# Designing a nanobody against a DUF2493 domain-containing protein

The target is a DUF2493 domain-containing protein from Coprobacillaceae.

Target sequence: MAKVVIAGPRNFTNKEFIFSKLLELEILYHDGKDWTEIVEGGAKGVDTIAKQYAEEFSYPLKEFPADWDKYGKSAGPLRNQQMAEYSDVLIAFYNGSRGTSNIIKQAMQHGLTIHIIPIQ

Starting nanobody, numbered sequentially along the chain: QVQLVESGGALVQPGGSLRLSCAASGFTLFSSEVRWYRQAPGKEREWVAGMVVRYDIISYEDSVKGRFTISRDDARNTVYLQMNSLKPEDTAVYYCNVWKDRQYWGQGTQVTVSS

Backbone model:
């Protein structure tokens, strides 16, 4: 049973690609039966599509928005730490961005299983 | 068959150095993330350092940052943990860990830092 963080860049919006990769990964998790919750960070791009995936495939959703007003530039990393502490699996759509690198590092530290899907 | 083998553990004096190796067979580490854990007697296993090999994404636990360095040798399909300025509290069995289709662990290698 696993809470799954889905993360990636704000400017990657290829829904069909993201959905296809998530469906492939479900195979490793008893066709998604082990996924108890989808977790995302409330940003545009991959996070928004992760929310759409949860809605379309009827997964519970937990959103961890960054509080930019309170924490400024630290808001993203603090939110990523919260998600890593909460979750069991990270699926990261990765093009080298610092935000996605940060959640990957947090996931290693917190013992998450990590799946990295390269994107352009 | 997937296998991980740690080596390089030894008895050293405080302030000394060791290099641990995690050699993989049956798959390529390049497409994996490698994590080092350690477990001291009577304590829970704790994460030490990790590397997403393809992208050189590297992270360290705070107490080892600046003293330990993770690196790789793709030709030998091996990841290293260089441990400098060793302290008695670094005494533990060190394990490498990867995920491919499931979790894989090595057998562990004993590091003892004692005068």
């Amino acid at each position: 049973m696993a809470k799954v963080v889905i993360a990636g860049p704000r400017n990657f919006t290829n829904k069909e690609f993201i959905f296809s990769k998530l469906l492939e990964l479900e195979i490793l998790y008893h066709d998604g039966k082990d996924w108890t919750e989808i977790v995302e960070g409330g940003a545009k791009g991959v996070d928004t599509i992760a929310k759409q995936y949860a809605e379309e495939f009827s997964y519970p959703l937990k959103e961890f928005p960054a509080d930019w007003d309170k924490y400024g530039k630290s808001a993203g990393p603090l939110r990523n730490q919260q998600m890593a502490e909460y979750s069991d699996v990270l699926i990261a759509f990765y093009n080298g961005s610092r935000g996605t690198s940060n959640i990957i590092k947090q996931a290693m530290q917190h013992g998450l299983t990590i799946h990295i899907i390269p994107i352009q | 068959q997937v296998q991980l083998v740690e080596s390089g553990g030894a008895l050293v004096q405080p302030g000394g150095s060791l290099r641990l190796s995690c050699a993989a067979s049956g798959f390529t580490l390049f497409s994996s993330e490698v994590r080092w854990y350690r477990q001291a007697p009577g304590k829970e296993r704790e994460w030490v350092a990790g590397m997403v090999v393809r992208y050189d994404i590297i992270s360290y636990e705070d107490s080892v940052k600046g003293r330990f360095t993770i690196s790789r040798d793709d030709a030998r399909n091996t990841v290293y943990l260089q441990m400098n300025s060793l302290k008695p509290e670094d005494t533990a069995v060190y394990y490498c860990n990867v995920w491919k289709d499931r979790q894989y662990w090595g057998q562990g290698t004993q590091v003892t830092v004692s005068s």

All structures and outcomes described here come from computational predictions of the binding interface, not from measurements.

## 1. W99Y

Trp99, in the nanobody's CDR3, rests against Thr113 and His115 on a strand of the target. With tyrosine in its place, the modelled interaction gets stronger, and this becomes the best design so far. Tyr99 keeps only the contact with Thr113. The smaller ring may fit more comfortably, though the contacts alone do not explain the gain.

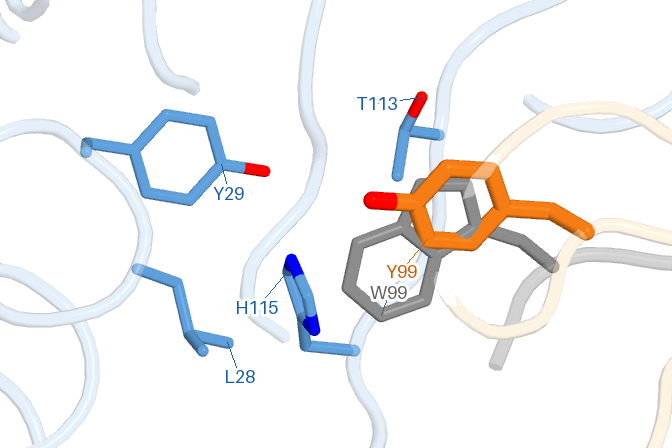
W99Y beside the target's Thr113 and His115, with the old side chain gray, the new one orange and target residues blue. Here and below, any dashes link polar atoms that lie close in one sampled model; the discussion ignores those that don't recur across predictions.

## 2. V52I + S59N + K100V

In CDR2, Val52 lies against the target's Met108 and Ile116, and Ser59 against its Lys105. Lys100, in CDR3, has no consistent contact. The modelled interaction strengthens, and all three changes are carried forward.

Ile52 now also reaches the target's Ile114, Asn59 adds Met108, and Val100 makes no lasting contact. Nearby, the nanobody's Tyr55 trades the target's Tyr94 for Pro118, and its Trp47 loses a hydrogen bond to the Met108 backbone. Fuller packing around Met108 is a plausible reason, but no single change can take the credit.

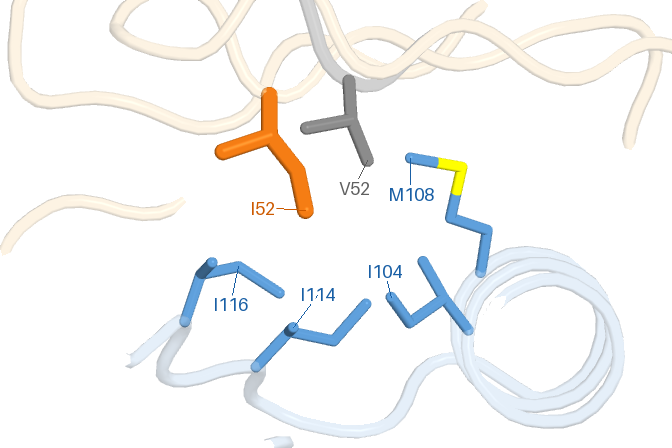
V52I among the target's Ile104, Met108, Ile114 and Ile116.

## 3. E33H + G50A

Glu33, in CDR1, touches the target's Ile114 and hydrogen-bonds to its backbone, while Gly50, in CDR2, just brushes Met108. The modelled interaction becomes much weaker than in the best design so far, and the nanobody can no longer be placed reliably. Histidine may fit poorly against the target's strand, or alanine may crowd Met108.

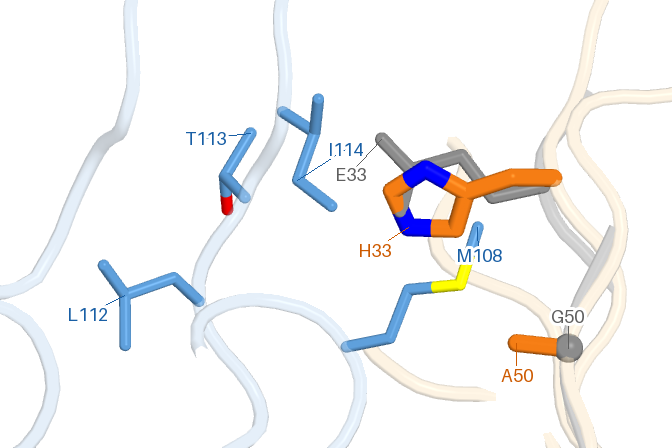
E33H + G50A laid onto the earlier design's pose, near the target's Met108 and Ile114.

## 4. Y55R + N59S

Tyr55, in CDR2, covers the target's Ile116 and Pro118, and Asn59 touches its Lys105 and Met108. This pair greatly weakens the modelled interaction. Arg55 reaches the same two residues, while Ser59 keeps only Lys105. A flexible, charged side chain is probably a poor substitute for a ring on this nonpolar surface, although the lost Met108 contact may also matter.

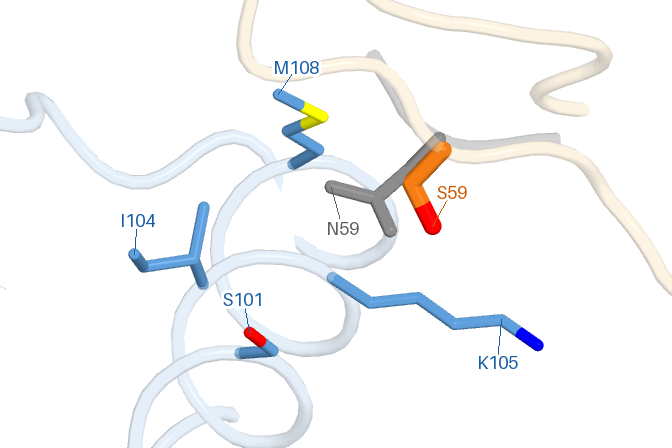
N59S near the target's Lys105 and Met108.

## 5. Y55V + Y99L

Two tyrosines become aliphatic: Tyr55, which lies on the target's Ile116 and Pro118, and Tyr99, which lies on its Thr113. The result is a much weaker modelled interaction. Leu99 still meets Thr113, but Val55 falls short of Pro118, and the nanobody's Ile57 shifts from the target's Ile116 to Ile104. Hydrophobicity alone seems insufficient, and one or both sites may need a broad ring.

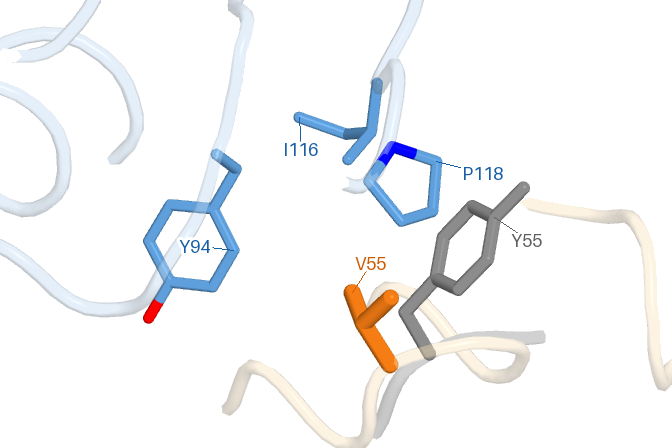
Y55V with the target's Tyr94, Ile116 and Pro118.

## 6. E33D + Q103R

Glu33 hydrogen-bonds to the backbone of the target's Ile114, and Gln103, in CDR3, grazes its Gly111. The modelled interaction gets stronger, making this the best design so far, with both changes kept.

The shorter Asp33 gives up its hydrogen bond and hardly meets Ile114. Arg103 forms hydrogen bonds to the backbone of the target's Gly111 and Leu112. Arginine is a long hydrogen-bond donor suited to exposed loop carbonyls, which may help here, but Asp33 could also contribute.

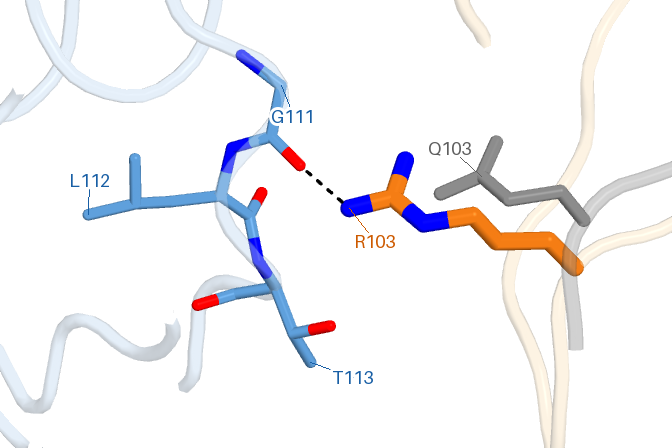
Q103R beside the target's Gly111, Leu112 and Thr113.

## 7. R35N + I52A

Arg35, in CDR1, leans on the target's Met108 and hydrogen-bonds to its Leu112 backbone. Ile52 sits among the target's Met108, Ile114 and Ile116. Shortening both leaves the modelled interaction far weaker. Asn35 only skims Met108, and Ala52 scarcely reaches Met108 and Ile116. The pair probably leaves the middle of the interface underfilled.

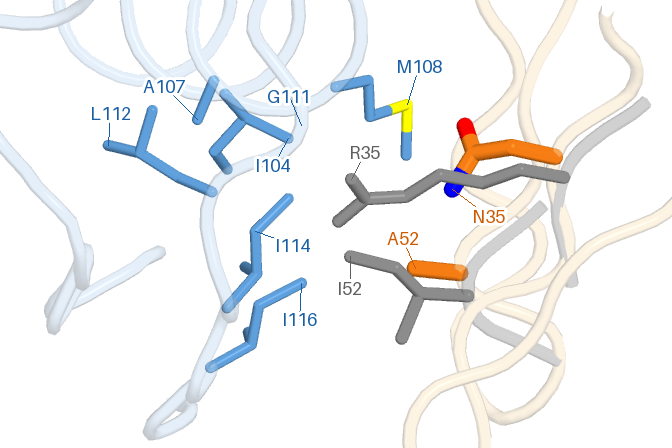
R35N + I52A around the target's Met108, Leu112, Ile114 and Ile116.

## 8. Y99F + R103T

Tyr99 contacts the target's Thr113, and Arg103 hydrogen-bonds to the backbone of its Gly111 and Leu112. The modelled interaction is essentially unchanged, so the best design so far stands. Phe99 keeps the Thr113 contact, while Thr103 has no persistent partner. Unless the two changes offset each other, neither the tyrosine hydroxyl nor the arginine's hydrogen bonds are essential.

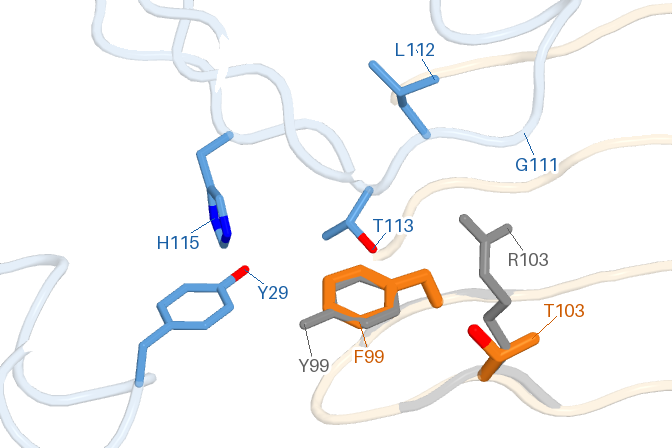
Y99F + R103T near the target's Gly111, Leu112 and Thr113.

## 9. N59W

Asn59 sits against Lys105 and Met108 on the target's helix. Tryptophan here makes the modelled interaction much weaker.

Trp59 retains both contacts, adds the target's Tyr94 and Ile104, and hydrogen-bonds to its Ser101 backbone. However, the nanobody's Ile52 loses the target's Ile114, and its Ile57 loses Ile116. The bulky ring seems to gain its contacts at the expense of packing on the strand.

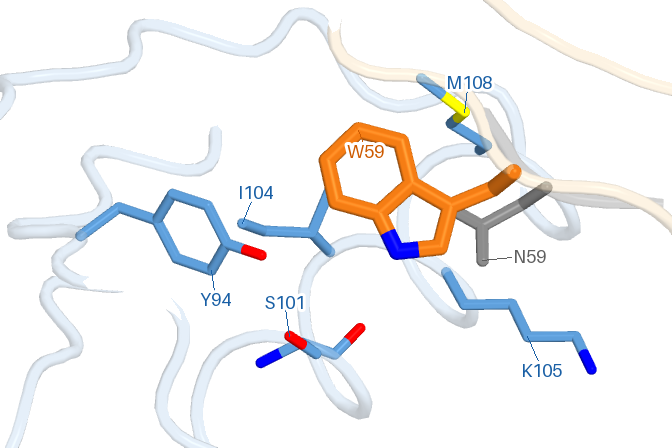
N59W among the target's Tyr94, Ser101, Ile104, Lys105 and Met108.

## 10. R35W + Y55A + I57S

Arg35 meets the target's Met108 and Leu112, and Tyr55 its Ile116 and Pro118. Ile57, in CDR2, nestles against the target's Tyr94, Ile104 and Ile116. The modelled interaction weakens sharply, with no trustworthy arrangement of the complex. Lost nonpolar surface at positions 55 and 57 could be responsible, as could crowding by Trp35.

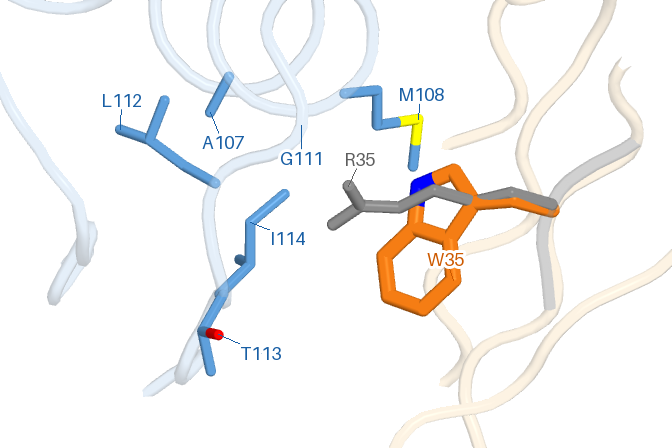
R35W laid onto the earlier design's pose, near the target's Met108 and Leu112.

## 11. D33F + I52V

Asp33 is in marginal contact with the target's Ile114, while Ile52 packs against its Met108, Ile114 and Ile116. A far weaker modelled interaction follows, and the prediction settles on no reliable placement. Because the starting nanobody accommodates Val52, the bulky Phe33 is the likelier cause, though it is not tested alone.

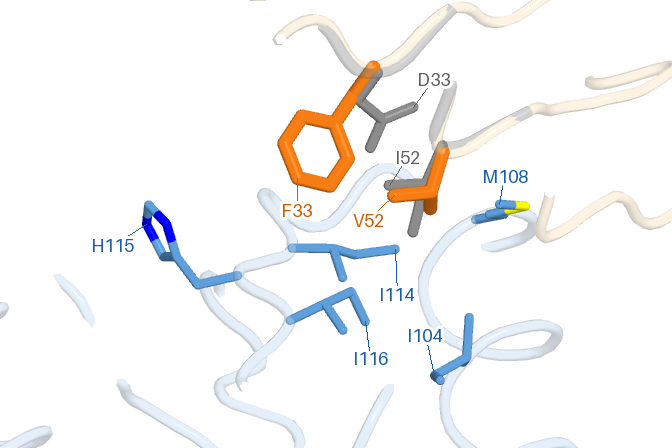
D33F + I52V laid onto the earlier design's pose, near the target's Met108, Ile114 and Ile116.

## 12. I57E

Ile57 makes nonpolar contacts with the target's Tyr94, Ile104 and Ile116. With glutamate, the modelled interaction gets weaker. Glu57 hydrogen-bonds to the target's Tyr94 and Ser101 and still touches Ile104, but both it and the nanobody's Ile52 lose Ile116. The new bonds apparently do not repay the lost packing and the cost of partly burying a charge.

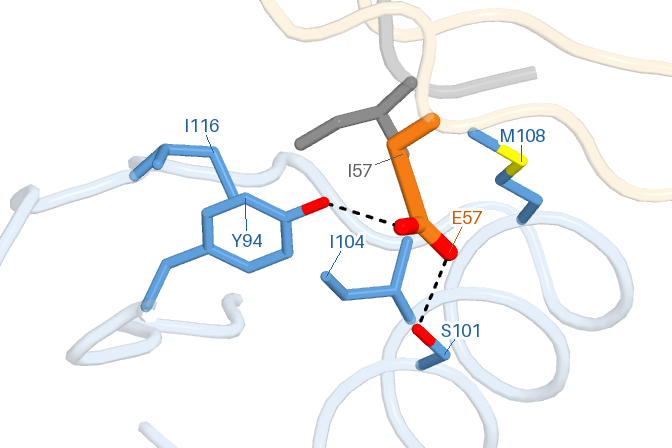
I57E with the target's Tyr94, Ser101, Ile104 and Ile116.

## 13. Y55L + I57R + Y99N

Tyr55 and Ile57 together cover the target's Tyr94, Ile104, Ile116 and Pro118, while Tyr99 rests on its Thr113. Here the modelled interaction is much weaker, and the nanobody's position is uncertain. Removing two rings and bringing a charge to a hydrophobic patch could each do harm, and their effects cannot be separated.

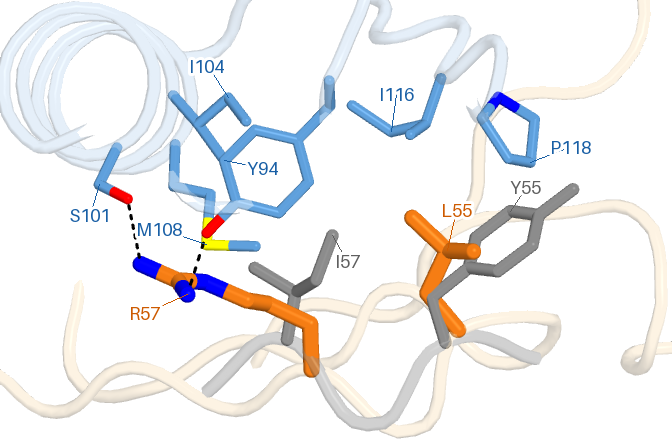
Y55L + I57R near the target's Tyr94, Ile104, Ile116 and Pro118.

## 14. R35N

This change, earlier paired with I52A, replaces the arginine that touches the target's Met108 and hydrogen-bonds to its Leu112 backbone. The modelled interaction stays about the same, and the best design so far keeps Arg35.

Asn35 makes only glancing contact with Met108. A new hydrogen bond from the backbone of the nanobody's Tyr60 to the target's Lys105 may partly compensate. The large loss in design 7 therefore points to I52A, alone or in combination with R35N.

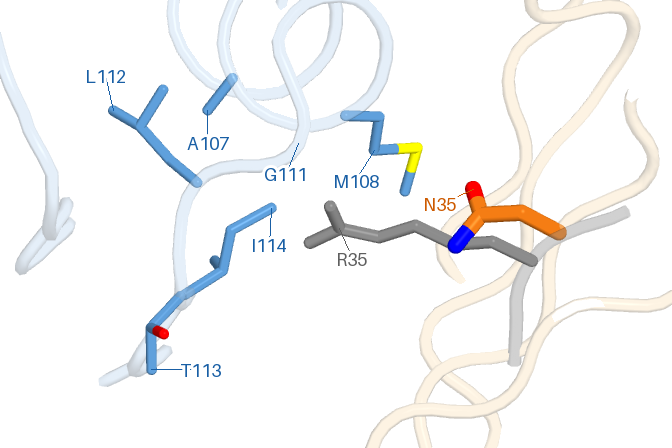
R35N beside the target's Met108 and Leu112.

## 15. I52K

Ile52 occupies the space between the target's Met108, Ile114 and Ile116. Lysine greatly weakens the modelled interaction, leaving no dependable pose. These hydrophobic neighbours offer no partner for a positive charge, which probably explains why this single change is so costly.

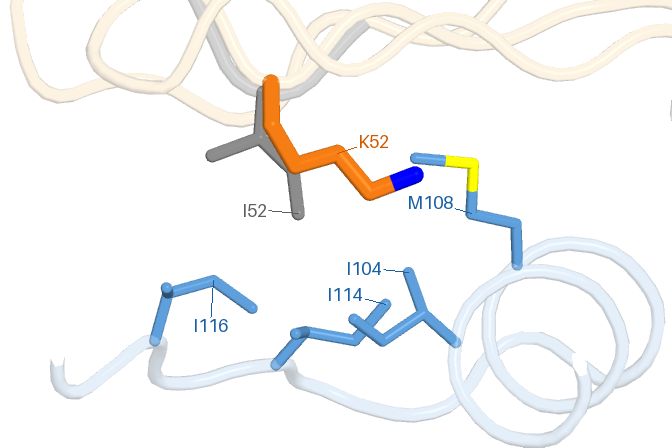
I52K laid onto the earlier design's pose, among the target's Ile104, Met108, Ile114 and Ile116.

## 16. D33S + Y55T

Asp33 lightly touches the target's Ile114, and Tyr55 spans its Ile116 and Pro118. With two small hydroxyl-bearing residues instead, the modelled interaction gets much weaker and the complex has no well-defined arrangement. Threonine probably cannot cover the surface that tyrosine does, and losing the acid at position 33 may also count.

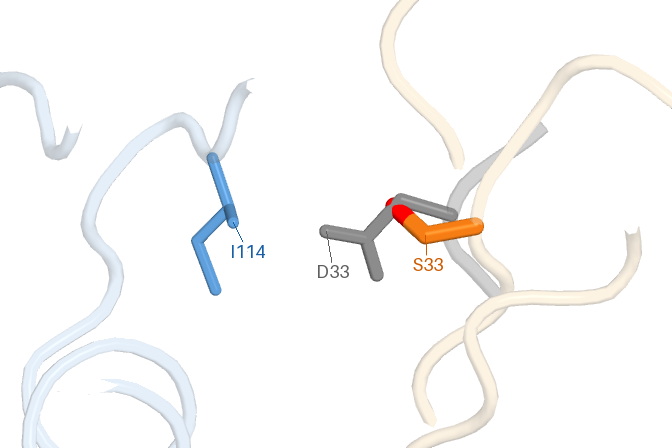
D33S laid onto the earlier design's pose, beside the target's Ile114.

## What this target wants from a binder

The best design overall is design 6, which carries E33D + V52I + S59N + W99Y + K100V + Q103R. Its interface is confidently predicted, and its modelled interaction is much stronger than that of the starting nanobody.

Final sequence: QVQLVESGGALVQPGGSLRLSCAASGFTLFSSDVRWYRQAPGKEREWVAGMIVRYDIINYEDSVKGRFTISRDDARNTVYLQMNSLKPEDTAVYYCNVYVDRRYWGQGTQVTVSS

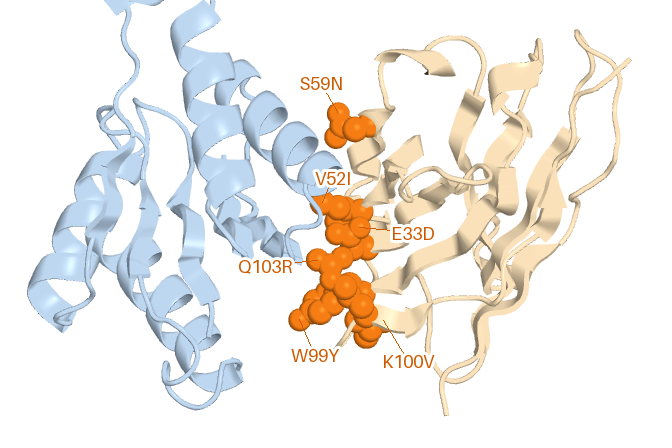
The whole final complex, with the target pale blue, the nanobody pale orange and side chains that differ from the start as orange spheres.

The predictions favor close hydrophobic packing between CDR2 and the target's helix and strand around Met108 and Ile116. On the nanobody, they favor isoleucine at position 52, isoleucine over glutamate at 57, and a modest side chain such as asparagine at 59. Tyrosine appears to suit position 55 and an acid position 33, although every design that gives up either is much weaker in the model only as tested, alongside other changes.

Around this core, the framework's Trp47 rests on the target's Met108 and Gln109, and its Asp62 forms a salt bridge with Lys105; neither is varied. A single aromatic ring at nanobody position 99 suits the target's Thr113. The nanobody's Arg35 and Arg103 hydrogen-bond to the target's loop backbone, but each seems replaceable.

The predictions disfavor charge at nanobody positions 52 and 57, tryptophan at 59, and probably a very small residue at 52 or a ring at 33. Extra contacts and hydrogen bonds are not expected to help when they disturb the hydrophobic core.